User: The target is a DUF6247 family protein from Streptosporangiaceae.

Target sequence, possibly a single domain: MTAEPHDLIGVRTPEQIVESLKIDRTPRDIRACLPPADREYFDRDYRQAMVKATEELDLAPVNALLAHWWHVARMKATRGV

Starting nanobody, numbered sequentially like the target: DVQLVESGGGLVQAGGSLRVSCAASGRIFLVVYMGWFRQAPGKEREFVAAIRNFLGPTYYADSVKGRFTISRDSAKNTVYLQMNSLKPEDTAVYYCAASLTHREDIVRSPSAYNYWGQGTQVTVSS

Expert: Every structure and outcome here is computed, and none comes from a measurement.

User: What does R52E+F54P, in the nanobody's CDR2, do in the first round?

Expert: Predicted binding is far weaker, with no reliable pose. Binder Arg52 forms a salt bridge with target Asp45, though it lies near the like-charged Arg44, and Phe54 rests against target Ala64, Leu65 and His68. Glutamate could repel Asp45, while proline removes the aromatic ring and constrains the loop. Either might be responsible, and the starting design remains the reference.

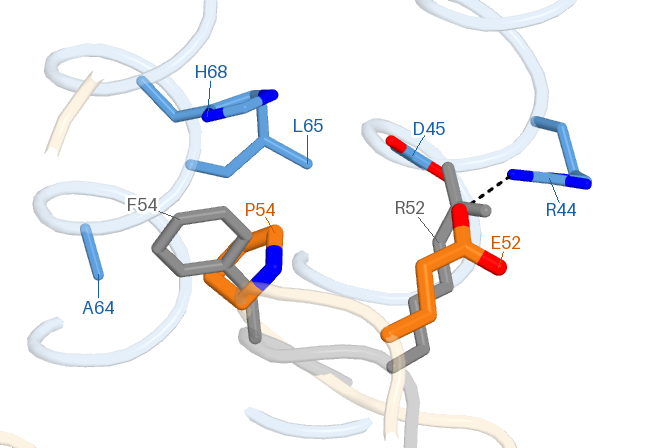
R52E+F54P near target Arg44, Asp45, Ala64, Leu65 and His68, with old side chains gray, new ones orange and target residues blue. Dashes in these pictures mark polar contacts in a single prediction; the text counts only contacts that most of the models share.

User: How about F54Y+E104N?

Expert: This pair is expected to enhance affinity, and it becomes the reference. Binder Tyr54 stays against target Ala64 and His68 but loses Leu65. In CDR3, Asn104 only grazes target Arg44, with which Glu104 had a salt bridge. Meanwhile, binder His102 gains a backbone hydrogen bond to Arg44, and binder Arg103 settles against target Tyr41. A better-seated CDR3 may outweigh the lost bridge, but neither swap can be credited alone.

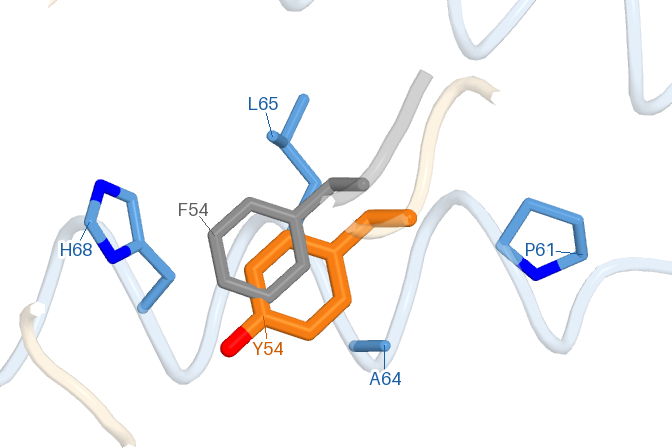
F54Y beside target Pro61, Ala64, Leu65 and His68.

User: With that tyrosine in place, what happens with Y54A?

Expert: Computed binding drops sharply, and the complex can no longer be modelled with confidence. Alanine's methyl group probably cannot cover target Ala64 and His68 as the ring does. As a lone swap, this points to binder position 54 as an anchor.

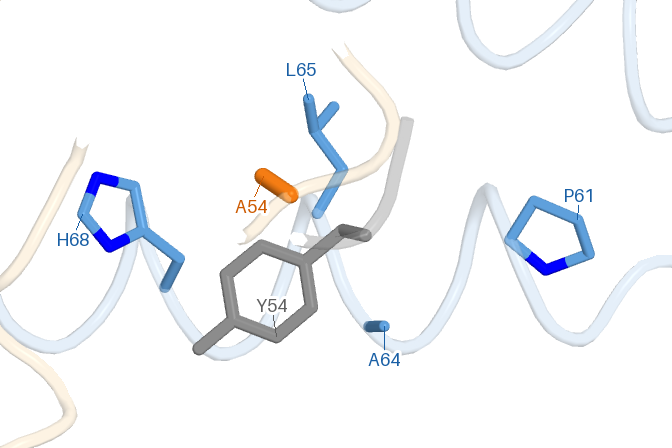
Y54A with target Pro61, Ala64, Leu65 and His68.

User: And F29W+H102L?

Expert: These swaps are predicted to impair binding severely, leaving the pose uncertain. Binder Phe29, in CDR1, lies against target His71 and makes a backbone hydrogen bond to His68. Binder His102 nestles against target Tyr41 and Trp69 and also hydrogen-bonds to His68. Tryptophan may be too bulky, or leucine may be a poor substitute for a flat, polar ring.

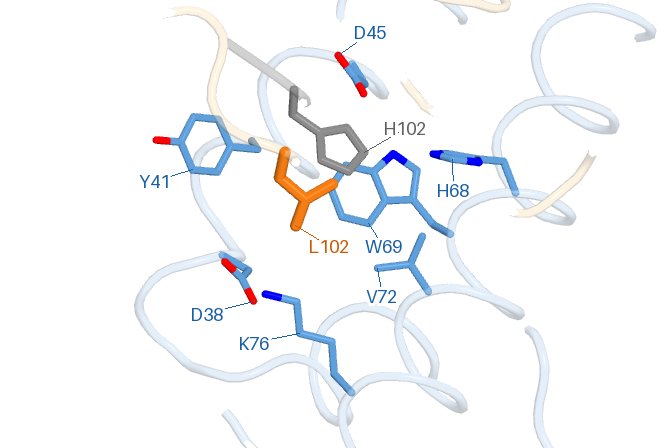
H102L among target Asp38, Tyr41, Asp45, His68, Trp69, Val72 and Lys76.

User: What comes of L55R+N104Y?

Expert: Predicted binding is much weaker, and no trustworthy arrangement emerges. Binder Leu55, in CDR2, fits against target Asp45, Gln48, Ala49 and Leu65, where a long, charged arginine could be hard to bury. Tyrosine also adds bulk where binder Asn104 just brushes target Arg44. The two effects cannot be separated.

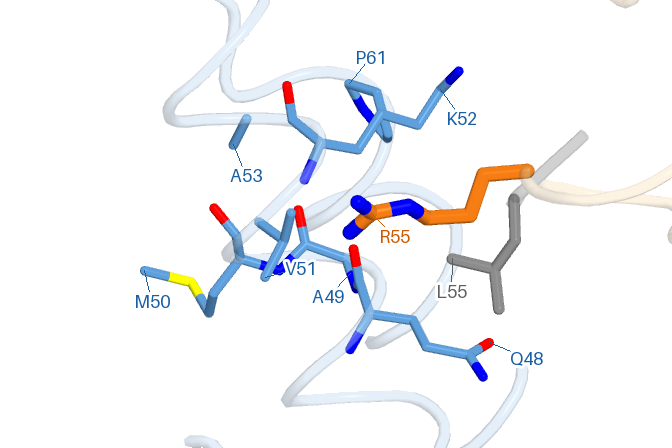
L55R overlaid on the reference pose, near target Gln48, Ala49, Val51, Lys52 and Pro61.

User: Next is H102I+N104E.

Expert: The pair is expected to reduce affinity greatly, with no dependable pose. Glutamate at 104 formed a salt bridge with target Arg44 in the starting design, so suspicion falls more on isoleucine. It lacks the ring that binder His102 sets against target Tyr41 and Trp69, and its side chain cannot hydrogen-bond to His68.

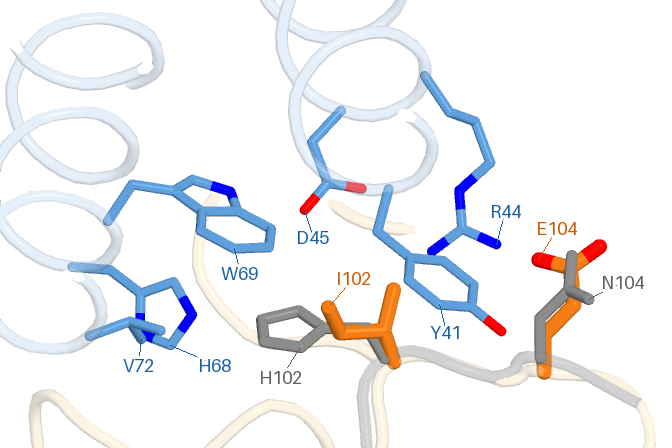
H102I+N104E overlaid on the reference pose, with target Tyr41, Arg44, Asp45, His68, Trp69 and Val72.

User: What about L55M alone?

Expert: Computed binding goes down, so leucine stays. Binder Met55 still touches target Asp45 and Leu65 but loses Gln48 and Ala49. Both side chains are hydrophobic, which suggests that branched leucine fills this spot better than slender, flexible methionine.

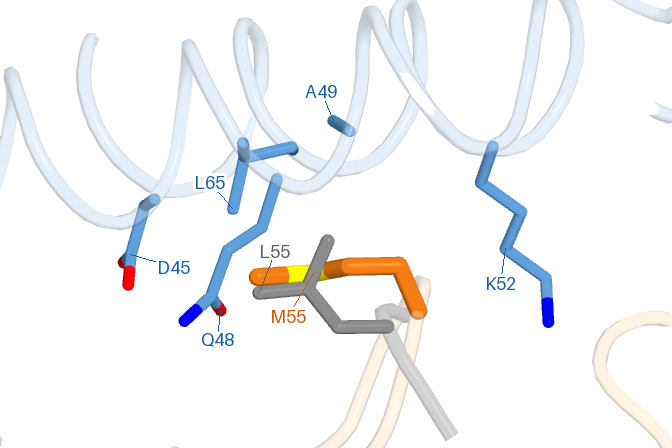
L55M beside target Asp45, Gln48, Ala49, Lys52 and Leu65.

User: How does Y54L fare?

Expert: It is predicted to impair binding, though less than alanine does. Binder Leu54 touches target Ala64 and His68 just as tyrosine does, so the contacts alone do not explain the loss. A flat ring may simply lie better against this helix.

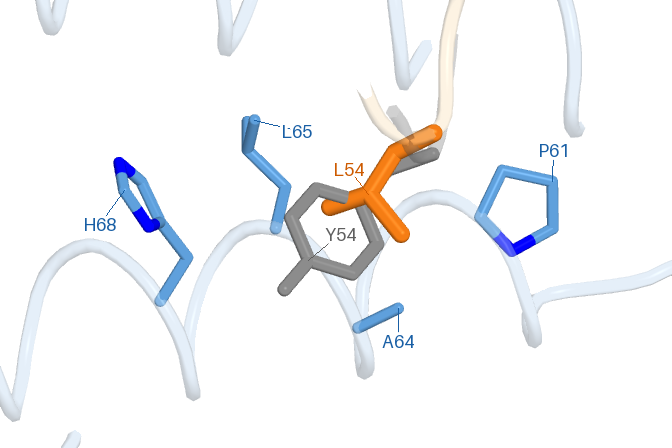
Y54L facing target Pro61, Ala64, Leu65 and His68.

User: What does L30Y+L55D give?

Expert: Predicted binding is far weaker, and the nanobody's placement becomes unreliable. Binder Leu30, in CDR1, sits against target His71 and Val72, where tyrosine may not fit. Aspartate at binder position 55 would trade hydrophobic packing for a negative charge beside target Asp45. Either could account for the loss.

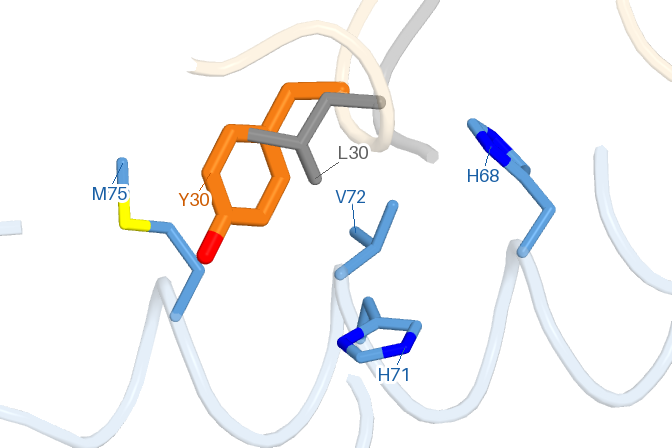
L30Y near target His68, His71, Val72 and Met75.

User: And L30Q by itself?

Expert: Computed binding falls steeply, with no credible pose. Glutamine is close to leucine in size but ends in a polar amide. The likely lesson is that the patch at target His71 and Val72 needs a nonpolar partner.

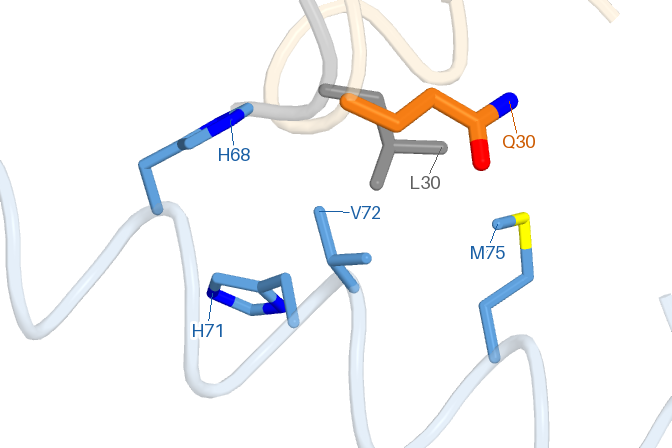
L30Q with target His68, His71, Val72 and Met75.

User: Suppose the swaps are R27A+L30S.

Expert: They are expected to reduce affinity heavily, and the binding mode is left unresolved. Removing binder Arg27 from CDR1 should ease repulsion with target Arg79. However, small, polar serine would give up Leu30's packing against target His71 and Val72. That fits the glutamine result, although the effect of alanine is not isolated.

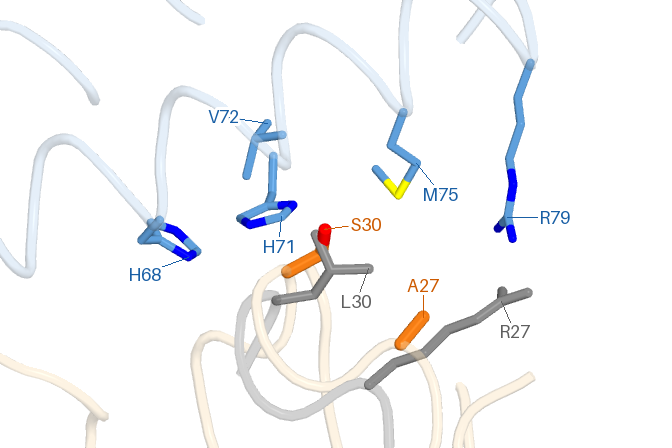
R27A+L30S near target His68, His71, Val72, Met75 and Arg79.

User: What happens with Y54F+R103Y?

Expert: Predicted binding is much weaker, without a convincing pose. Phenylalanine at 54 already packed against target Ala64 and His68 in the starting design, which makes R103Y the likelier cause. Binder Arg103 leans on target Tyr41, and a rigid ring may not reproduce the fit of its flexible chain.

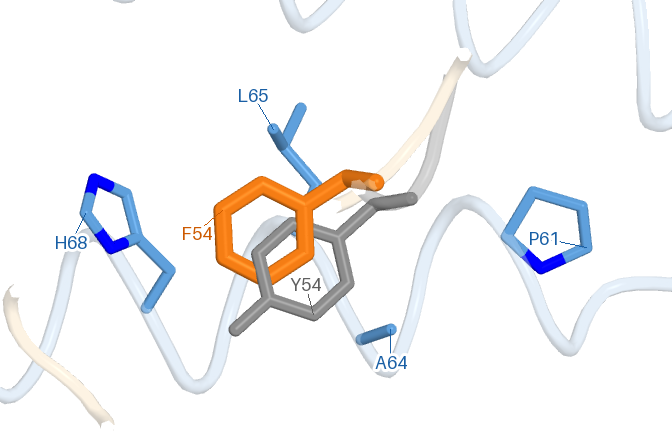
Y54F beside target Pro61, Ala64, Leu65 and His68.

User: How about R27K+Y54T?

Expert: Computed binding goes down a long way, and the pose is in doubt. Lysine preserves the binder's positive charge near target Arg79, whereas threonine removes the ring covering target Ala64 and His68. Given the alanine and leucine results, position 54 is the more plausible source.

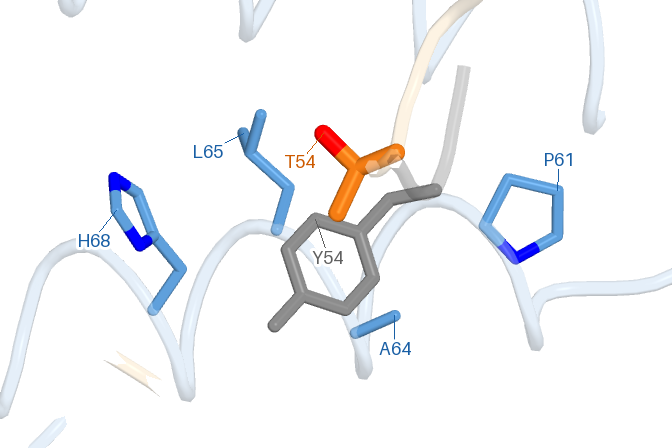
Y54T with target Pro61, Ala64, Leu65 and His68.

User: And Y54V+H102D?

Expert: This combination is predicted to impair binding badly, with no well-defined complex. Valine offers less surface to target Ala64 and His68 than tyrosine does. Aspartate replaces the binder's histidine ring with a charge against target Tyr41 and Trp69, near the acidic Asp45. Both could contribute.

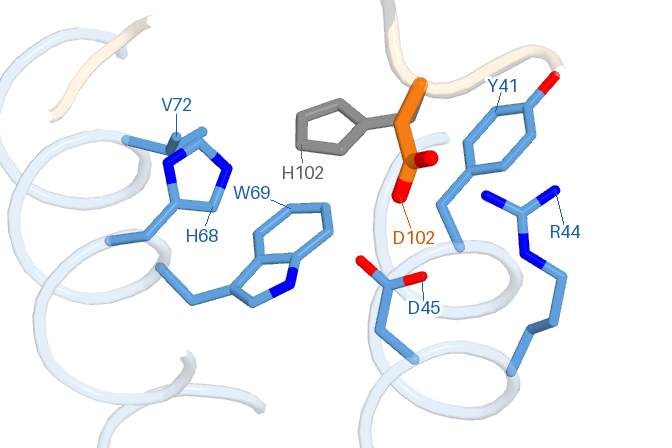
H102D overlaid on the reference pose, among target Tyr41, Arg44, Asp45, His68, Trp69 and Val72.

User: What about Y54S+N104L?

Expert: A large reduction in affinity is expected, and no pose can be trusted. Serine, like alanine, probably leaves target Ala64 and His68 uncovered, which could be enough. Leucine puts a greasy group near the charged target Arg44, but its own effect is unknown.

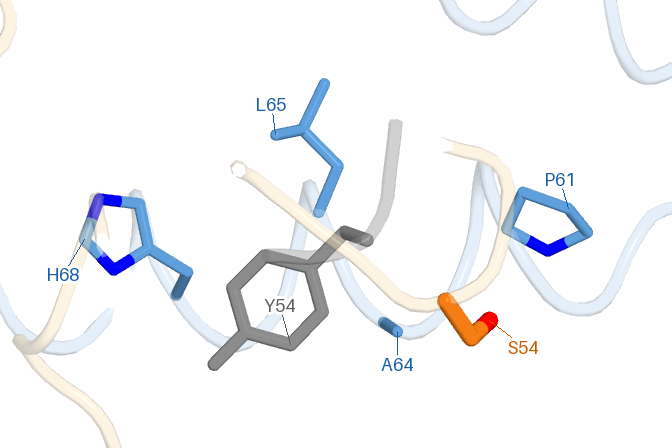
Y54S overlaid on the reference pose, near target Pro61, Ala64, Leu65 and His68.

User: What does P57N, in CDR2, do?

Expert: Predicted binding is stronger, and this design becomes the reference. Binder Pro57 has no lasting contact with the target, whereas Asn57 hydrogen-bonds to target Gln48. Binder Tyr54 also gains contact with target Leu65. The benefit may come from the new bond, from a loop freed of proline's constraint, or from both.

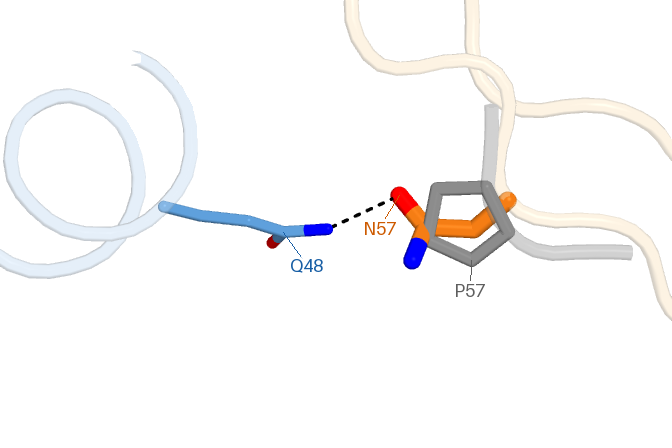
P57N beside target Gln48.

User: From there, how does L30V+H102Y do?

Expert: Computed binding goes down sharply, so neither swap is kept. Binder Val30 retains target His71 and Val72 and adds Met75, while Tyr102 has the same partners as histidine. The losses lie elsewhere: binder Leu55 leaves target Leu65, Asn57 loses its bond to Gln48, and Arg103 comes off Tyr41. The altered side chains may shift the whole nanobody, so preserved local contacts can mislead.

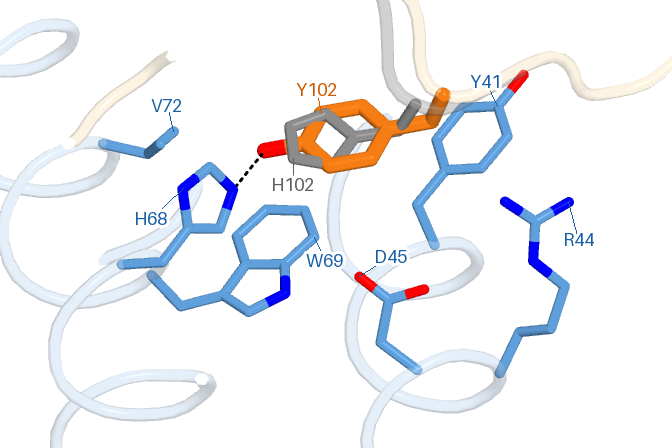
H102Y among target Tyr41, Arg44, Asp45, His68, Trp69 and Val72.

User: What about F29D+V32Y, both in CDR1?

Expert: Together they are predicted to improve binding, and they join the reference. Binder Asp29 keeps the backbone bond to target His68 and the packing against His71, and adds a hydrogen bond to His71. Where binder Val32 only skims His68, Tyr32 lies against target His68 and Asp45 and hydrogen-bonds to Arg44 and Asp45. Its long ring and hydroxyl seem well suited to reaching that charged pair, though the credit cannot be divided.

Binder Arg52 also gains a hydrogen bond to target Gln48, while Asn57 loses its own and Leu55 parts from target Leu65. Those last contacts also vanish in the previous round, so their loss alone probably does not decide an outcome.

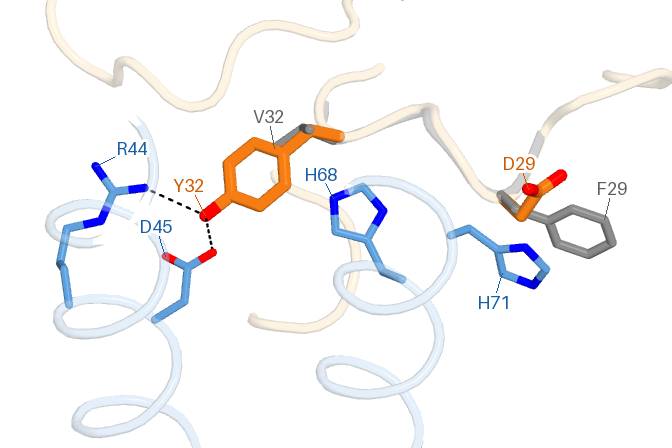
F29D+V32Y with target Arg44, Asp45, His68 and His71.

User: And S109E, in CDR3?

Expert: Predicted binding is essentially unchanged, and the reference stands. Neither serine nor glutamate at this binder position makes a persistent contact with the target, so the added charge apparently has little to act on.

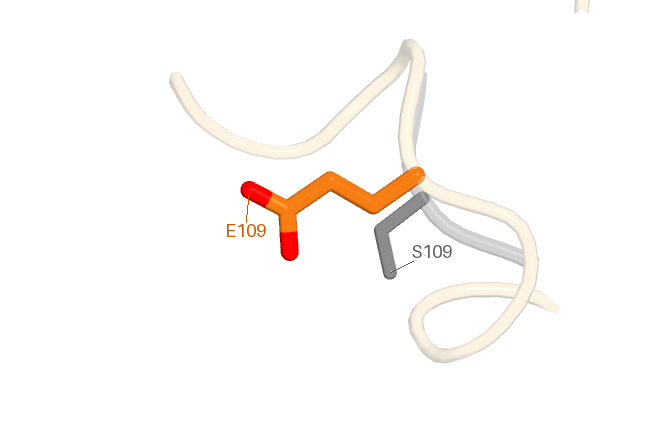
S109E, with no target residue close enough to be drawn.

User: Which design is best overall?

Expert: It is the one carrying F29D+V32Y+F54Y+P57N+E104N. Its predicted binding is far stronger than the starting design's, and its interface is modelled with confidence.

Final sequence: DVQLVESGGGLVQAGGSLRVSCAASGRIDLVYYMGWFRQAPGKEREFVAAIRNYLGNTYYADSVKGRFTISRDSAKNTVYLQMNSLKPEDTAVYYCAASLTHRNDIVRSPSAYNYWGQGTQVTVSS

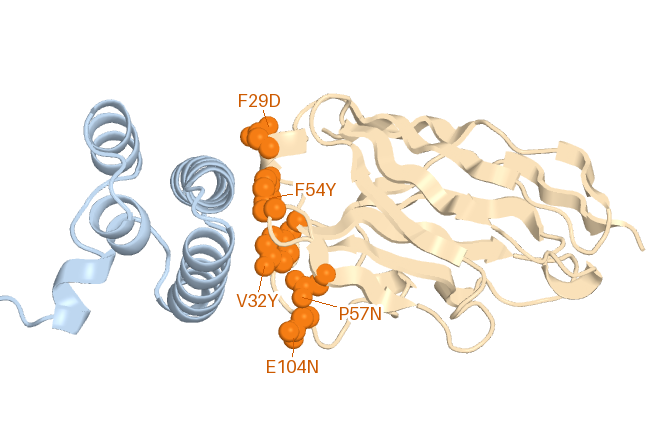
The final complex, with the target pale blue, the binder pale orange and side chains that differ from the start as orange spheres.

User: So what does this target want from a binder?

Expert: The predictions favor nonpolar packing on its helices, supported by hydrogen bonds. Binder position 54 does best with an aromatic ring over target Ala64, Leu65 and His68. Leucine suits position 30, against target His71, Val72 and Met75, and position 55, against Asp45, Gln48 and Ala49. Histidine is favored at 102, where it meets target Tyr41, Trp69 and Val72 and bonds to His68 and, through the backbone, Arg44. Its replacements all fare poorly, though always alongside another swap.

Around these, the models favor binder Asp29 with Tyr32 to engage target His71, His68, Arg44 and Asp45. They retain Arg52 opposite target Asp45 and Arg103 against Tyr41. Asparagine is preferred to proline at 57, although its bond to target Gln48 does not persist, and a salt bridge from 104 appears dispensable.

The clearest things to avoid are small or aliphatic side chains at 54, polar ones at 30 and methionine at 55. Charges at 55 and an acid at 52 also look unfavorable, on the weaker evidence of paired swaps.